Side-chain substitutions in a minibinder against a DUF2513 protein

The target was a DUF2513 domain-containing protein from Oscillospiraceae.

Target sequence: MKRDMDLIRDILLQIEKQDINMSQYEPIAVEGHTPMEVMQHVKLMEQRGLVKDCLYDFACNTCVRTITWEGYDYLELIRQDTIWNKTKKTIAEKGLAITVGTIKTIATAFITAAAEGVANSIIKNGGQV

Starting binder sequence: GEEARRLREIRAISAMLDSDEEFARFLGSLSPEDAAWFALPEVREHLREFLRPAEAGDPRYRALFVEQSRTNRRLRLALRFVASQ

Predicted starting complex, target first:
């Protein structure tokens, strides 16, 4: 099974949407992906430390109770489609392996550059609203 | 009791999954669609990984086994097969 980093992002977003007041976890479902595919990715995410307290049933349904601190920091880098798409494009153009590590490095560079541009605009424009 | 029966069921399915001969007989007892699903190597390995914590007595996996023995058609197929052996 090929690791799909788009699927990993979508799984994190689905877990985050869960109502924390519910007494039971809902199985994670992502359109266009089988329960087996989702389960195998969640197992990789658990090994990488992005999520924890996972439960995998006989039917290959997956429940996840917790996104870890590292998982949230990762999701915040790639949550926005603009950053995510630029990050993937740059990794492909540079011939880099697509991994949590390369994604974090490239996404962080885009976010840093955007923050510098905003700060510079505020300084030059006298903090215009 | 019931705990002993559940453990025997878990062990029987595990033994079937670990024997190519028994597994082939199991597949032969199924519809083509169900046999195709069980024959996927990733499914066979997943089922072993599900049964391992259940056999070890993990209460979450034991509860899942009990629940899904009633609600999951494919687990019921495996249970029926091992009961007939």
């Amino acid at each position: 099974m090929k690791r799909d980093m788009d699927l990993i992002r979508d799984i994190l977003l689905q877990i985050e949407k869960q109502d924390i007041n519910m007494s039971q976890y809902e199985p994670i479902a992502v359109e266009g992906h089988t329960p087996m595919e989702v389960m195998q990715h969640v197992k990789l995410m658990e090994q990488r430390g992005l999520v924890k307290d996972c439960l995998y049933d006989f039917a290959c349904n997956t429940c996840v109770r917790t996104i870890t601190w590292e998982g949230y920091d990762y999701l915040e880098l790639i949550r926005q489609d603009t950053i995510w798409n630029k990050t993937k494009k740059t990794i492909a153009e540079k011939g880099l392996a697509i991994t949590v590590g390369t994604i974090k490095t490239i996404a962080t560079a885009f976010i840093t550059a955007a923050a510098e541009g905003v700060a510079n605009s505020i300084i030059k424009n006298g903090g215009q609203v | 009791g019931e705990e002993a029966r559940r453990l025997r069921e878990i062990r029987a399915i595990s033994a079937m999954l670990d024997s190519d001969e028994e597994f082939a007989r199991f597949l032969g007892s199924l519809s083509p669609e169900d046999a195709a699903w069980f024959a996927l190597p990733e499914v066979r390995e997943h089922l072993r990984e599900f049964l391992r914590p259940a056999e070890a007595g993990d209460p979450r996996y034991r509860a899942l086994f009990v629940e899904q023995s009633r609600t999951n058609r494919r687990l019921r197929l495996a249970l029926r097969f091992v009961a007939s052996q």

All structures and effects on binding were predicted by computer rather than measured.

1. The H46→N substitution seemed to hurt predicted binding badly. In the starting design, H46 on binder helix 4 lay against target M39 and C60 and hydrogen-bonded to the backbone of target D57. With asparagine, the binder could not be placed reliably on the target. Asparagine can form hydrogen bonds but offers less surface than a histidine ring, and this version of the interface may have depended on that surface.

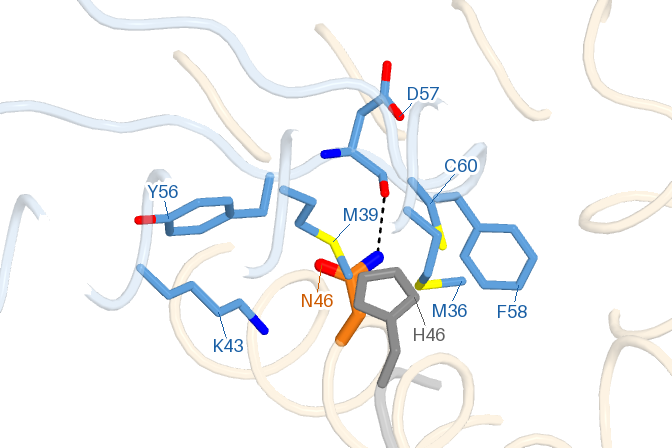
H46→N, with the old side chain in gray, the new one in orange, and target residues including M39, D57 and C60 in blue. The close-ups each come from a single predicted structure, whose polar contacts are dashed; some don't hold up in repeat predictions, and the text doesn't count them.

2. The F50→Y variant was compared with the running best, and its predicted binding was judged better. On binder helix 4, tyrosine rested against target D57 and F58 as phenylalanine had. Elsewhere, binder W37 gained contact with target F58, and binder H46 gained a hydrogen bond to that residue's backbone. A ring with a polar hydroxyl plausibly suited a site that was part aromatic and part charged. The substitution was carried forward.

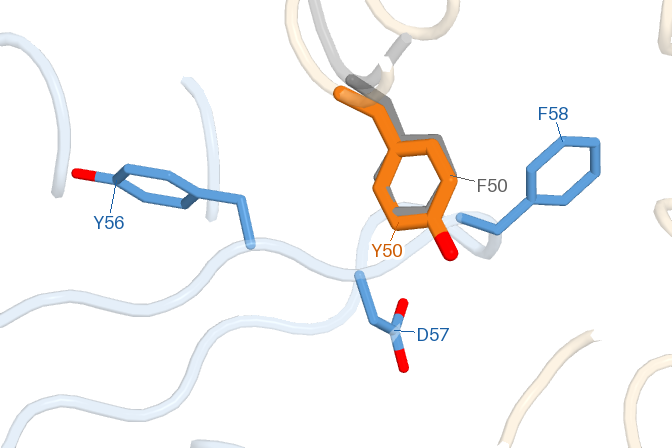
F50→Y beside target Y56, D57 and F58.

3. For the Y61→F variant, binding was expected to be weaker than the running best's. Y61 on binder helix 5 had touched target L55 and hydrogen-bonded to the backbone of target Y56, whereas phenylalanine held no lasting contact. Binder R74 also replaced binder W37 against target F58. The two rings differ only by a hydroxyl, so its hydrogen bond probably kept the tyrosine seated.

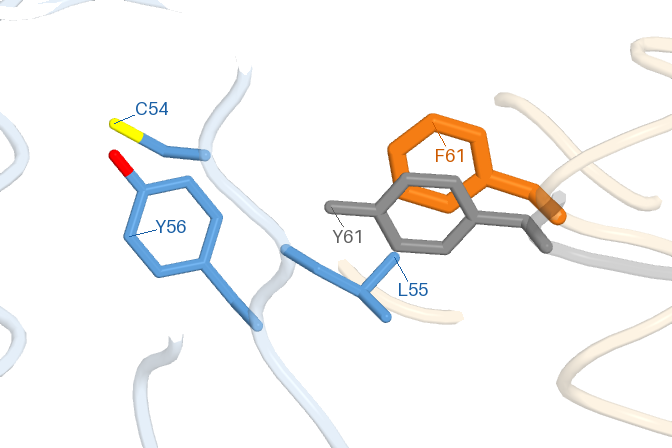
Y61→F beside target C54, L55 and Y56.

4. The E9→Q substitution appeared to help modelled binding. It removed a negative charge from binder helix 1, where neither side chain made persistent contact with the target. Binder H46 gained a contact with target Y56, but the contacts did not explain how position 9 exerted its effect. This variant became the running best.

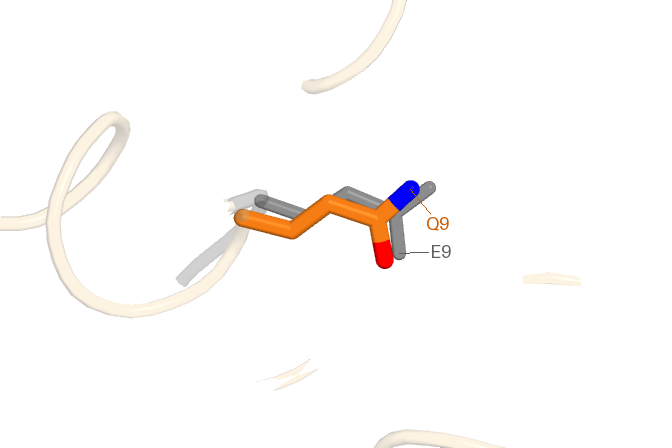
E9→Q, with no target residue near enough to be drawn.

5. Set against the running best, the W37→F variant was predicted to bind far worse. Tryptophan on binder helix 3 had leaned on target F58, and with phenylalanine no dependable arrangement of the complex emerged. The smaller ring may have been unable to preserve that contact, with nothing in this design to compensate.

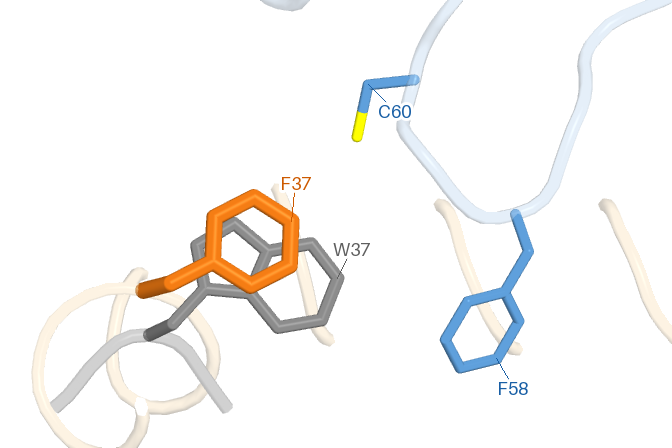
W37→F beside target F58 and C60.

6. For the H46→Y/L64→I/Q68→L variant, expected binding was far weaker than the running best's. Binder H46 had touched target M39, Y56 and C60 and bonded to the target backbone at D57 and F58. On binder helix 5, L64 had met target L55 and D57, while Q68 had hydrogen-bonded to target D57 and the target F58 backbone. The variant had no trustworthy placement. Leucine cannot reproduce glutamine's side-chain hydrogen bonds, but the larger ring at 46 or the altered branching at 64 could also have been responsible.

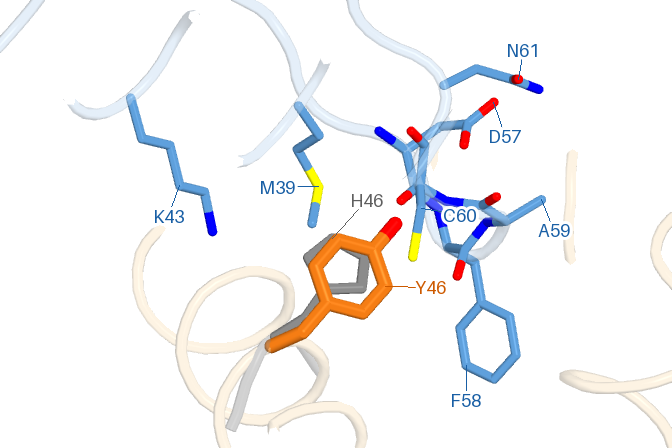
H46→Y near target M39, D57, F58 and C60, with the variant laid onto the earlier design's pose.

7. The H46→N substitution, now made in a binder carrying Y50 and Q9, again seemed to hurt predicted binding severely. Histidine had contacted target M39, Y56 and C60 and the target backbone at D57 and F58, and without it the binder's position was uncertain. The substitutions retained so far were apparently not enough to support a smaller residue here.

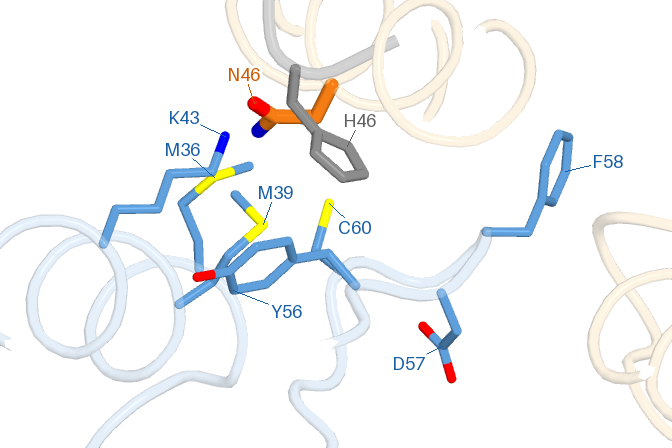
H46→N among target M39, Y56, D57, F58 and C60.

8. The W37→F/R60→E/L64→Y variant was assessed against the running best, and its computed binding was far worse. Binder position 37 shifted from target F58 to A59 and C60. On binder helix 5, position 60 traded contact with target L55 for a salt bridge to target R65, and Y64 added target Y25 and Y56 to leucine's contacts. Further contacts appeared elsewhere, but binder Y61 lost its hydrogen bond to target Y56, and binder Q68 lost those to target D57 and F58. These losses may have outweighed the gains, although no single substitution could be blamed.

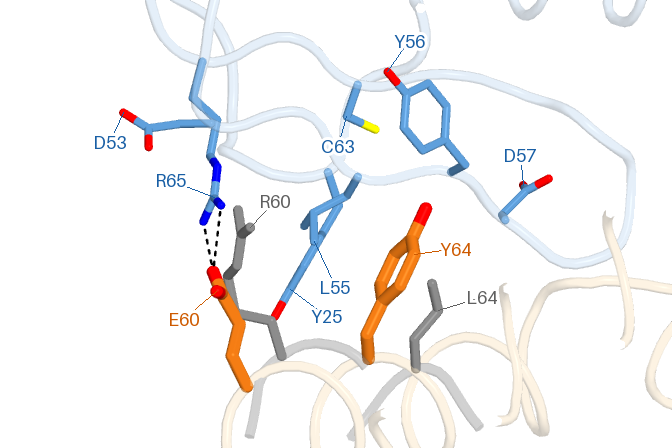
L64→Y and R60→E with target residues including Y25, L55, D57 and R65.

9. For the W37→F/L47→Q/E67→Y variant, binding was expected to be stronger than the running best's. Binder position 37 moved from target F58 to A59. On binder helix 4, Q47 kept leucine's contact with target F58 and added a hydrogen bond to its backbone, while binder Q68 lost its own bond there. On binder helix 5, where E67 had made no lasting contact, tyrosine lay across target S23, Y25 and E26 and hydrogen-bonded to the last. Binder I13, V43 and A63 also reached target F58, C60 and Y25, respectively. A neutral ring plausibly suited the target's E26 loop better than another acid did. Since W37→F had fared badly alone, its partners probably compensated, but their contributions could not be separated. All three were carried forward.

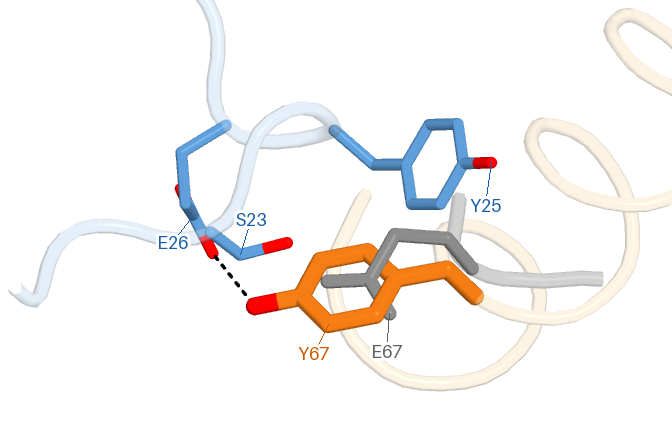
E67→Y beside target S23, Y25 and E26, with the old binder laid onto the new pose.

10. The E22→A/S69→A/R76→Q substitutions together seemed to hurt predicted binding. These positions, on binder helices 2, 5 and 6, had no regular contact with the target before or after. The contacts therefore left the decline unexplained, and the running best was unchanged.

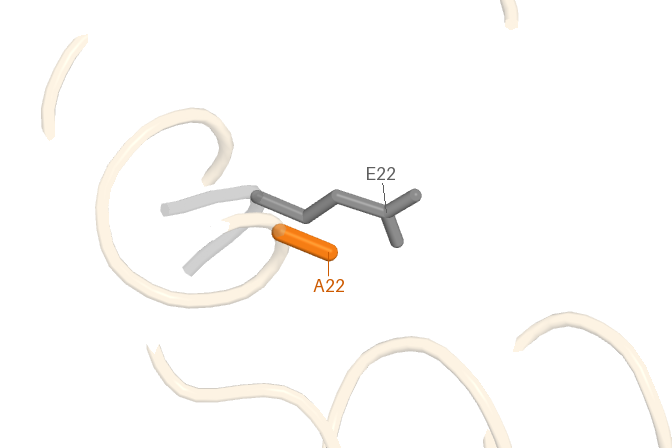
E22→A, with no target residue close enough to be shown.

11. When the E33→A variant was compared with the running best, its modelled binding was judged worse. Neither side chain at this position on binder helix 3 engaged the target consistently. An effect on the binder's charge or fold was possible, but the contacts offered no explanation.

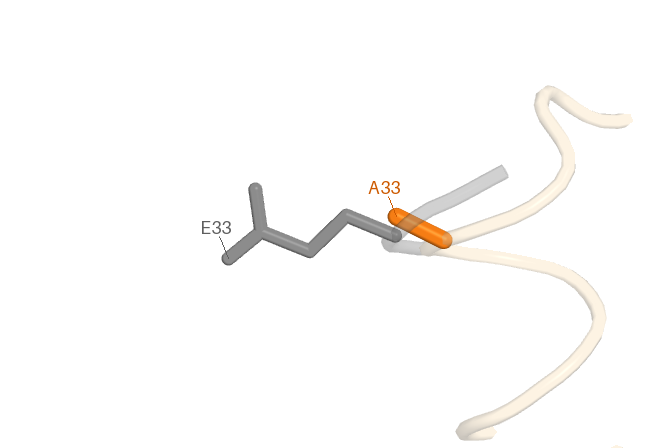
E33→A, with no target residue within drawing range.

12. For the H46→N variant of the current running best, binding was expected to be about on par with its parent's. Asparagine kept the contacts with target M39 and C60 and the hydrogen bond to the target D57 backbone, but lost target Y56. Binder E49 gained a salt bridge to target K43. The broader interface inherited from variant 9 probably held the binder in place, making a previously damaging substitution tolerable. With no clear gain, histidine was retained.

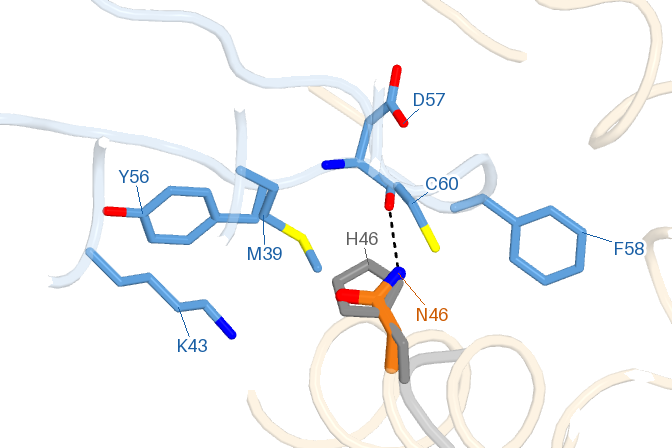
H46→N with target residues including M39, K43, Y56, D57 and C60.

13. The R74→M substitution appeared to hurt computed binding. On binder helix 6, both arginine and methionine touched target A59, so the contacts did not account for the difference. Methionine preserves a long, flexible chain but lacks the positive charge, which may have been useful near a target segment containing the acidic D57.

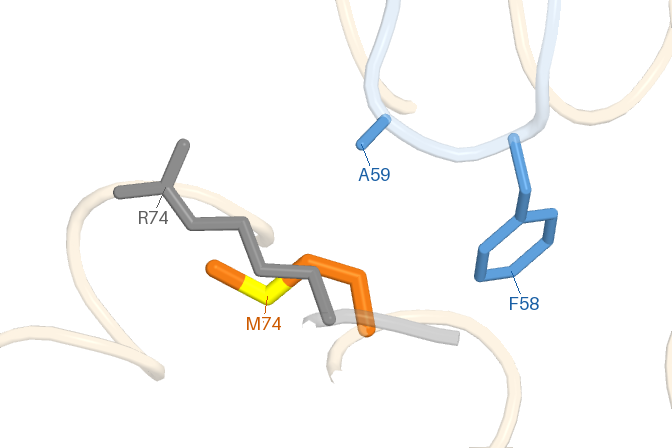
R74→M beside target F58 and A59.

14. The E42→L variant was weighed against the running best, and its predicted binding was far worse. Glutamate on binder helix 4 had rested against target M36. Although leucine is ordinarily a good neighbour for methionine, the variant yielded no reliable bound structure. The charge or unbranched stem of glutamate may have mattered, but its contact alone did not explain so large a loss.

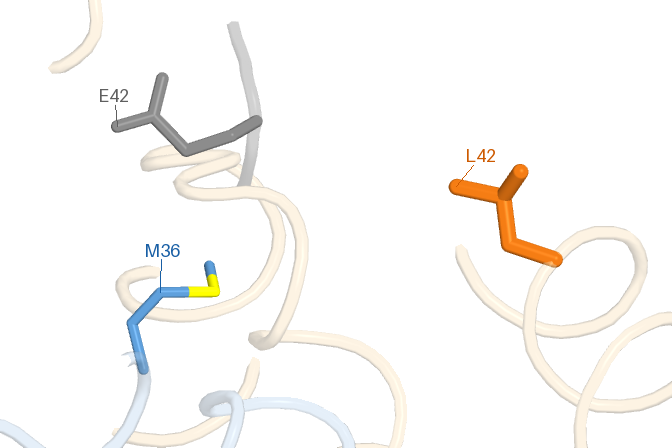
E42→L beside target M36, with the variant laid onto the earlier design's pose.

15. For the P53→K variant, expected binding was stronger than the running best's. Neither residue held contact with the target, so any benefit was presumably indirect. Proline lacks the backbone NH used in helical hydrogen bonding, and lysine may have steadied binder helix 4 or supplied a helpful charge. The substitution was carried forward.

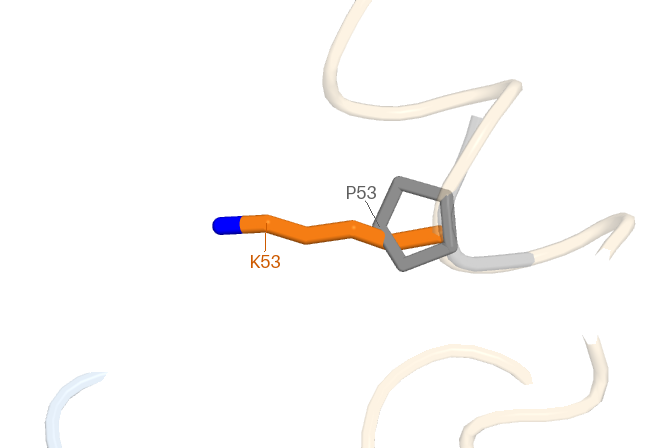
P53→K, with no target residue near enough to appear.

16. The Q68→Y substitution seemed to hurt modelled binding greatly. Glutamine on binder helix 5 had hydrogen-bonded to target D57 and the backbone of target Y25. Tyrosine kept the backbone bond and still touched the aspartate, but no longer bonded to it. Binder Y61 also lost its bond to target Y56, and binder A63 and Y67 lost contact with target Y25 and S23, respectively. The bulky ring probably both removed a polar partner and displaced its neighbours.

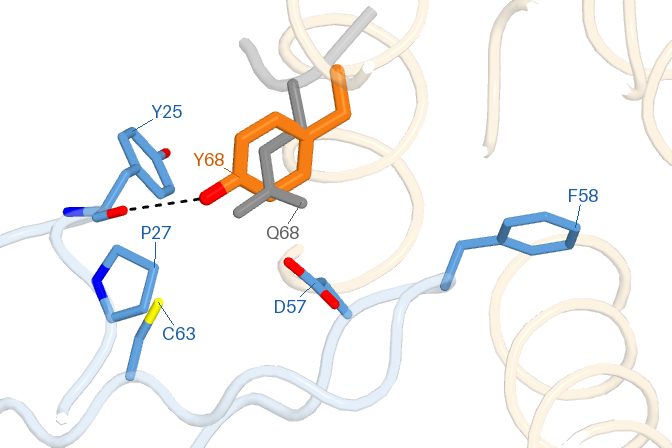
Q68→Y with target residues including Y25, P27 and D57.

17. Compared with the running best, the Q47→I/Y50→E/N72→R variant was predicted to bind far worse. Binder Q47 had bonded to the target F58 backbone, binder Y50 had covered target D57 and F58, and N72, in a binder loop, had bonded to target D57. No convincing placement was found for the variant. Isoleucine lacks a polar group, glutamate could have repelled the aspartate, and arginine may have been too long for its site. Any of these could have contributed.

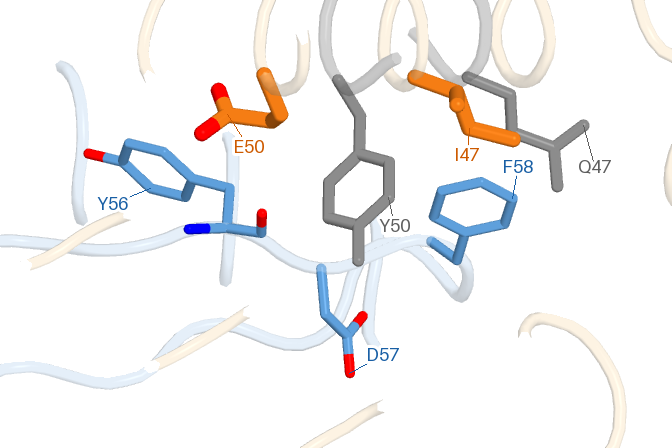
Y50→E and Q47→I beside target Y56, D57 and F58.

18. For the N72→V variant, binding was expected to be far weaker than the running best's. The binder's loop asparagine had hydrogen-bonded to target D57, whereas valine only grazed target D57 and A59. Binder R74 lost target A59, although binder F37 gained target C60. As with Q68→Y, the result suggested that the aspartate needed its hydrogen-bond donors.

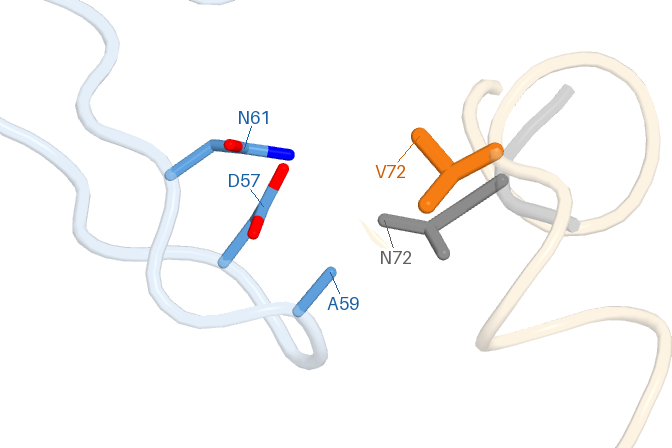
N72→V beside target D57, A59 and N61.

19. The L51→F substitution appeared to hurt predicted binding. Leucine on binder helix 4 had scarcely reached target F58, and phenylalanine made fuller contact. Binder R74 also met that ring, and binder R60 bonded to the target C54 backbone. However, binder I13, A63 and Y67 lost their packing against target F58, Y25 and E26, respectively. The added bulk may have crowded an already occupied site and shifted the binder, and the substitution was not kept.

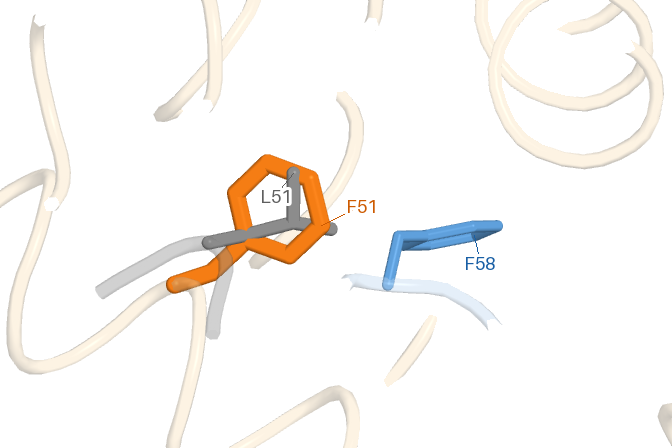
L51→F beside target F58.

The best design overall was variant 15, which carried E9→Q/W37→F/L47→Q/F50→Y/P53→K/E67→Y. It was predicted to bind far better than the starting design, and its interface was modelled with confidence.

Final binder sequence: GEEARRLRQIRAISAMLDSDEEFARFLGSLSPEDAAFFALPEVREHQREYLRKAEAGDPRYRALFVYQSRTNRRLRLALRFVASQ

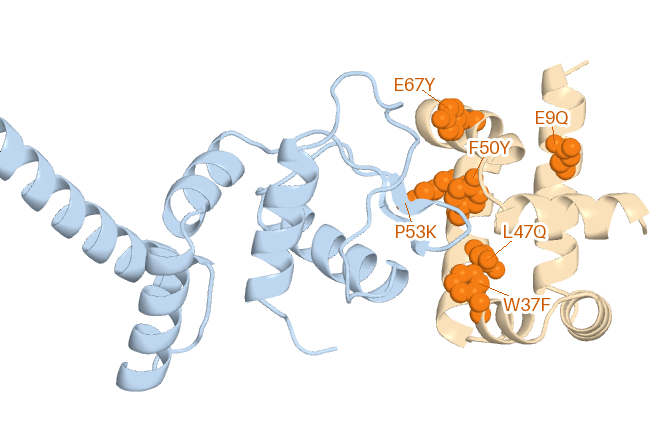
The final complex, with the target in pale blue, the binder in pale orange, and side chains that differ from the start as orange spheres.

The predictions favored a binder that gripped the target segment from L55 to C60 with both packing and hydrogen bonds. Target F58 was surrounded by the largely nonpolar binder residues I13, F38, Y50, L75 and A78, with tyrosine preferred to phenylalanine at 50. Target D57 called for amide donors at binder positions 68 and 72. The target backbone was held by binder Y61, Q47 and H46, and asparagine could replace that histidine only once the interface had broadened. At the edges, the favored design had binder E42 against target M36 and binder Y67 across the target loop bearing S23, Y25 and E26, though Y67 was tested only together with F37 and Q47. Arginine was preferred to methionine at binder position 74, and away from the interface the predictions favored binder Q9, E33 and K53.

The predictions argued against removing the hydrogen-bond partners of target D57 or the target Y56 backbone, putting leucine at binder position 42, shrinking binder W37 on its own, and adding rings at binder positions 51 or 68. New contacts tended not to improve predicted binding when they came at the cost of several established ones.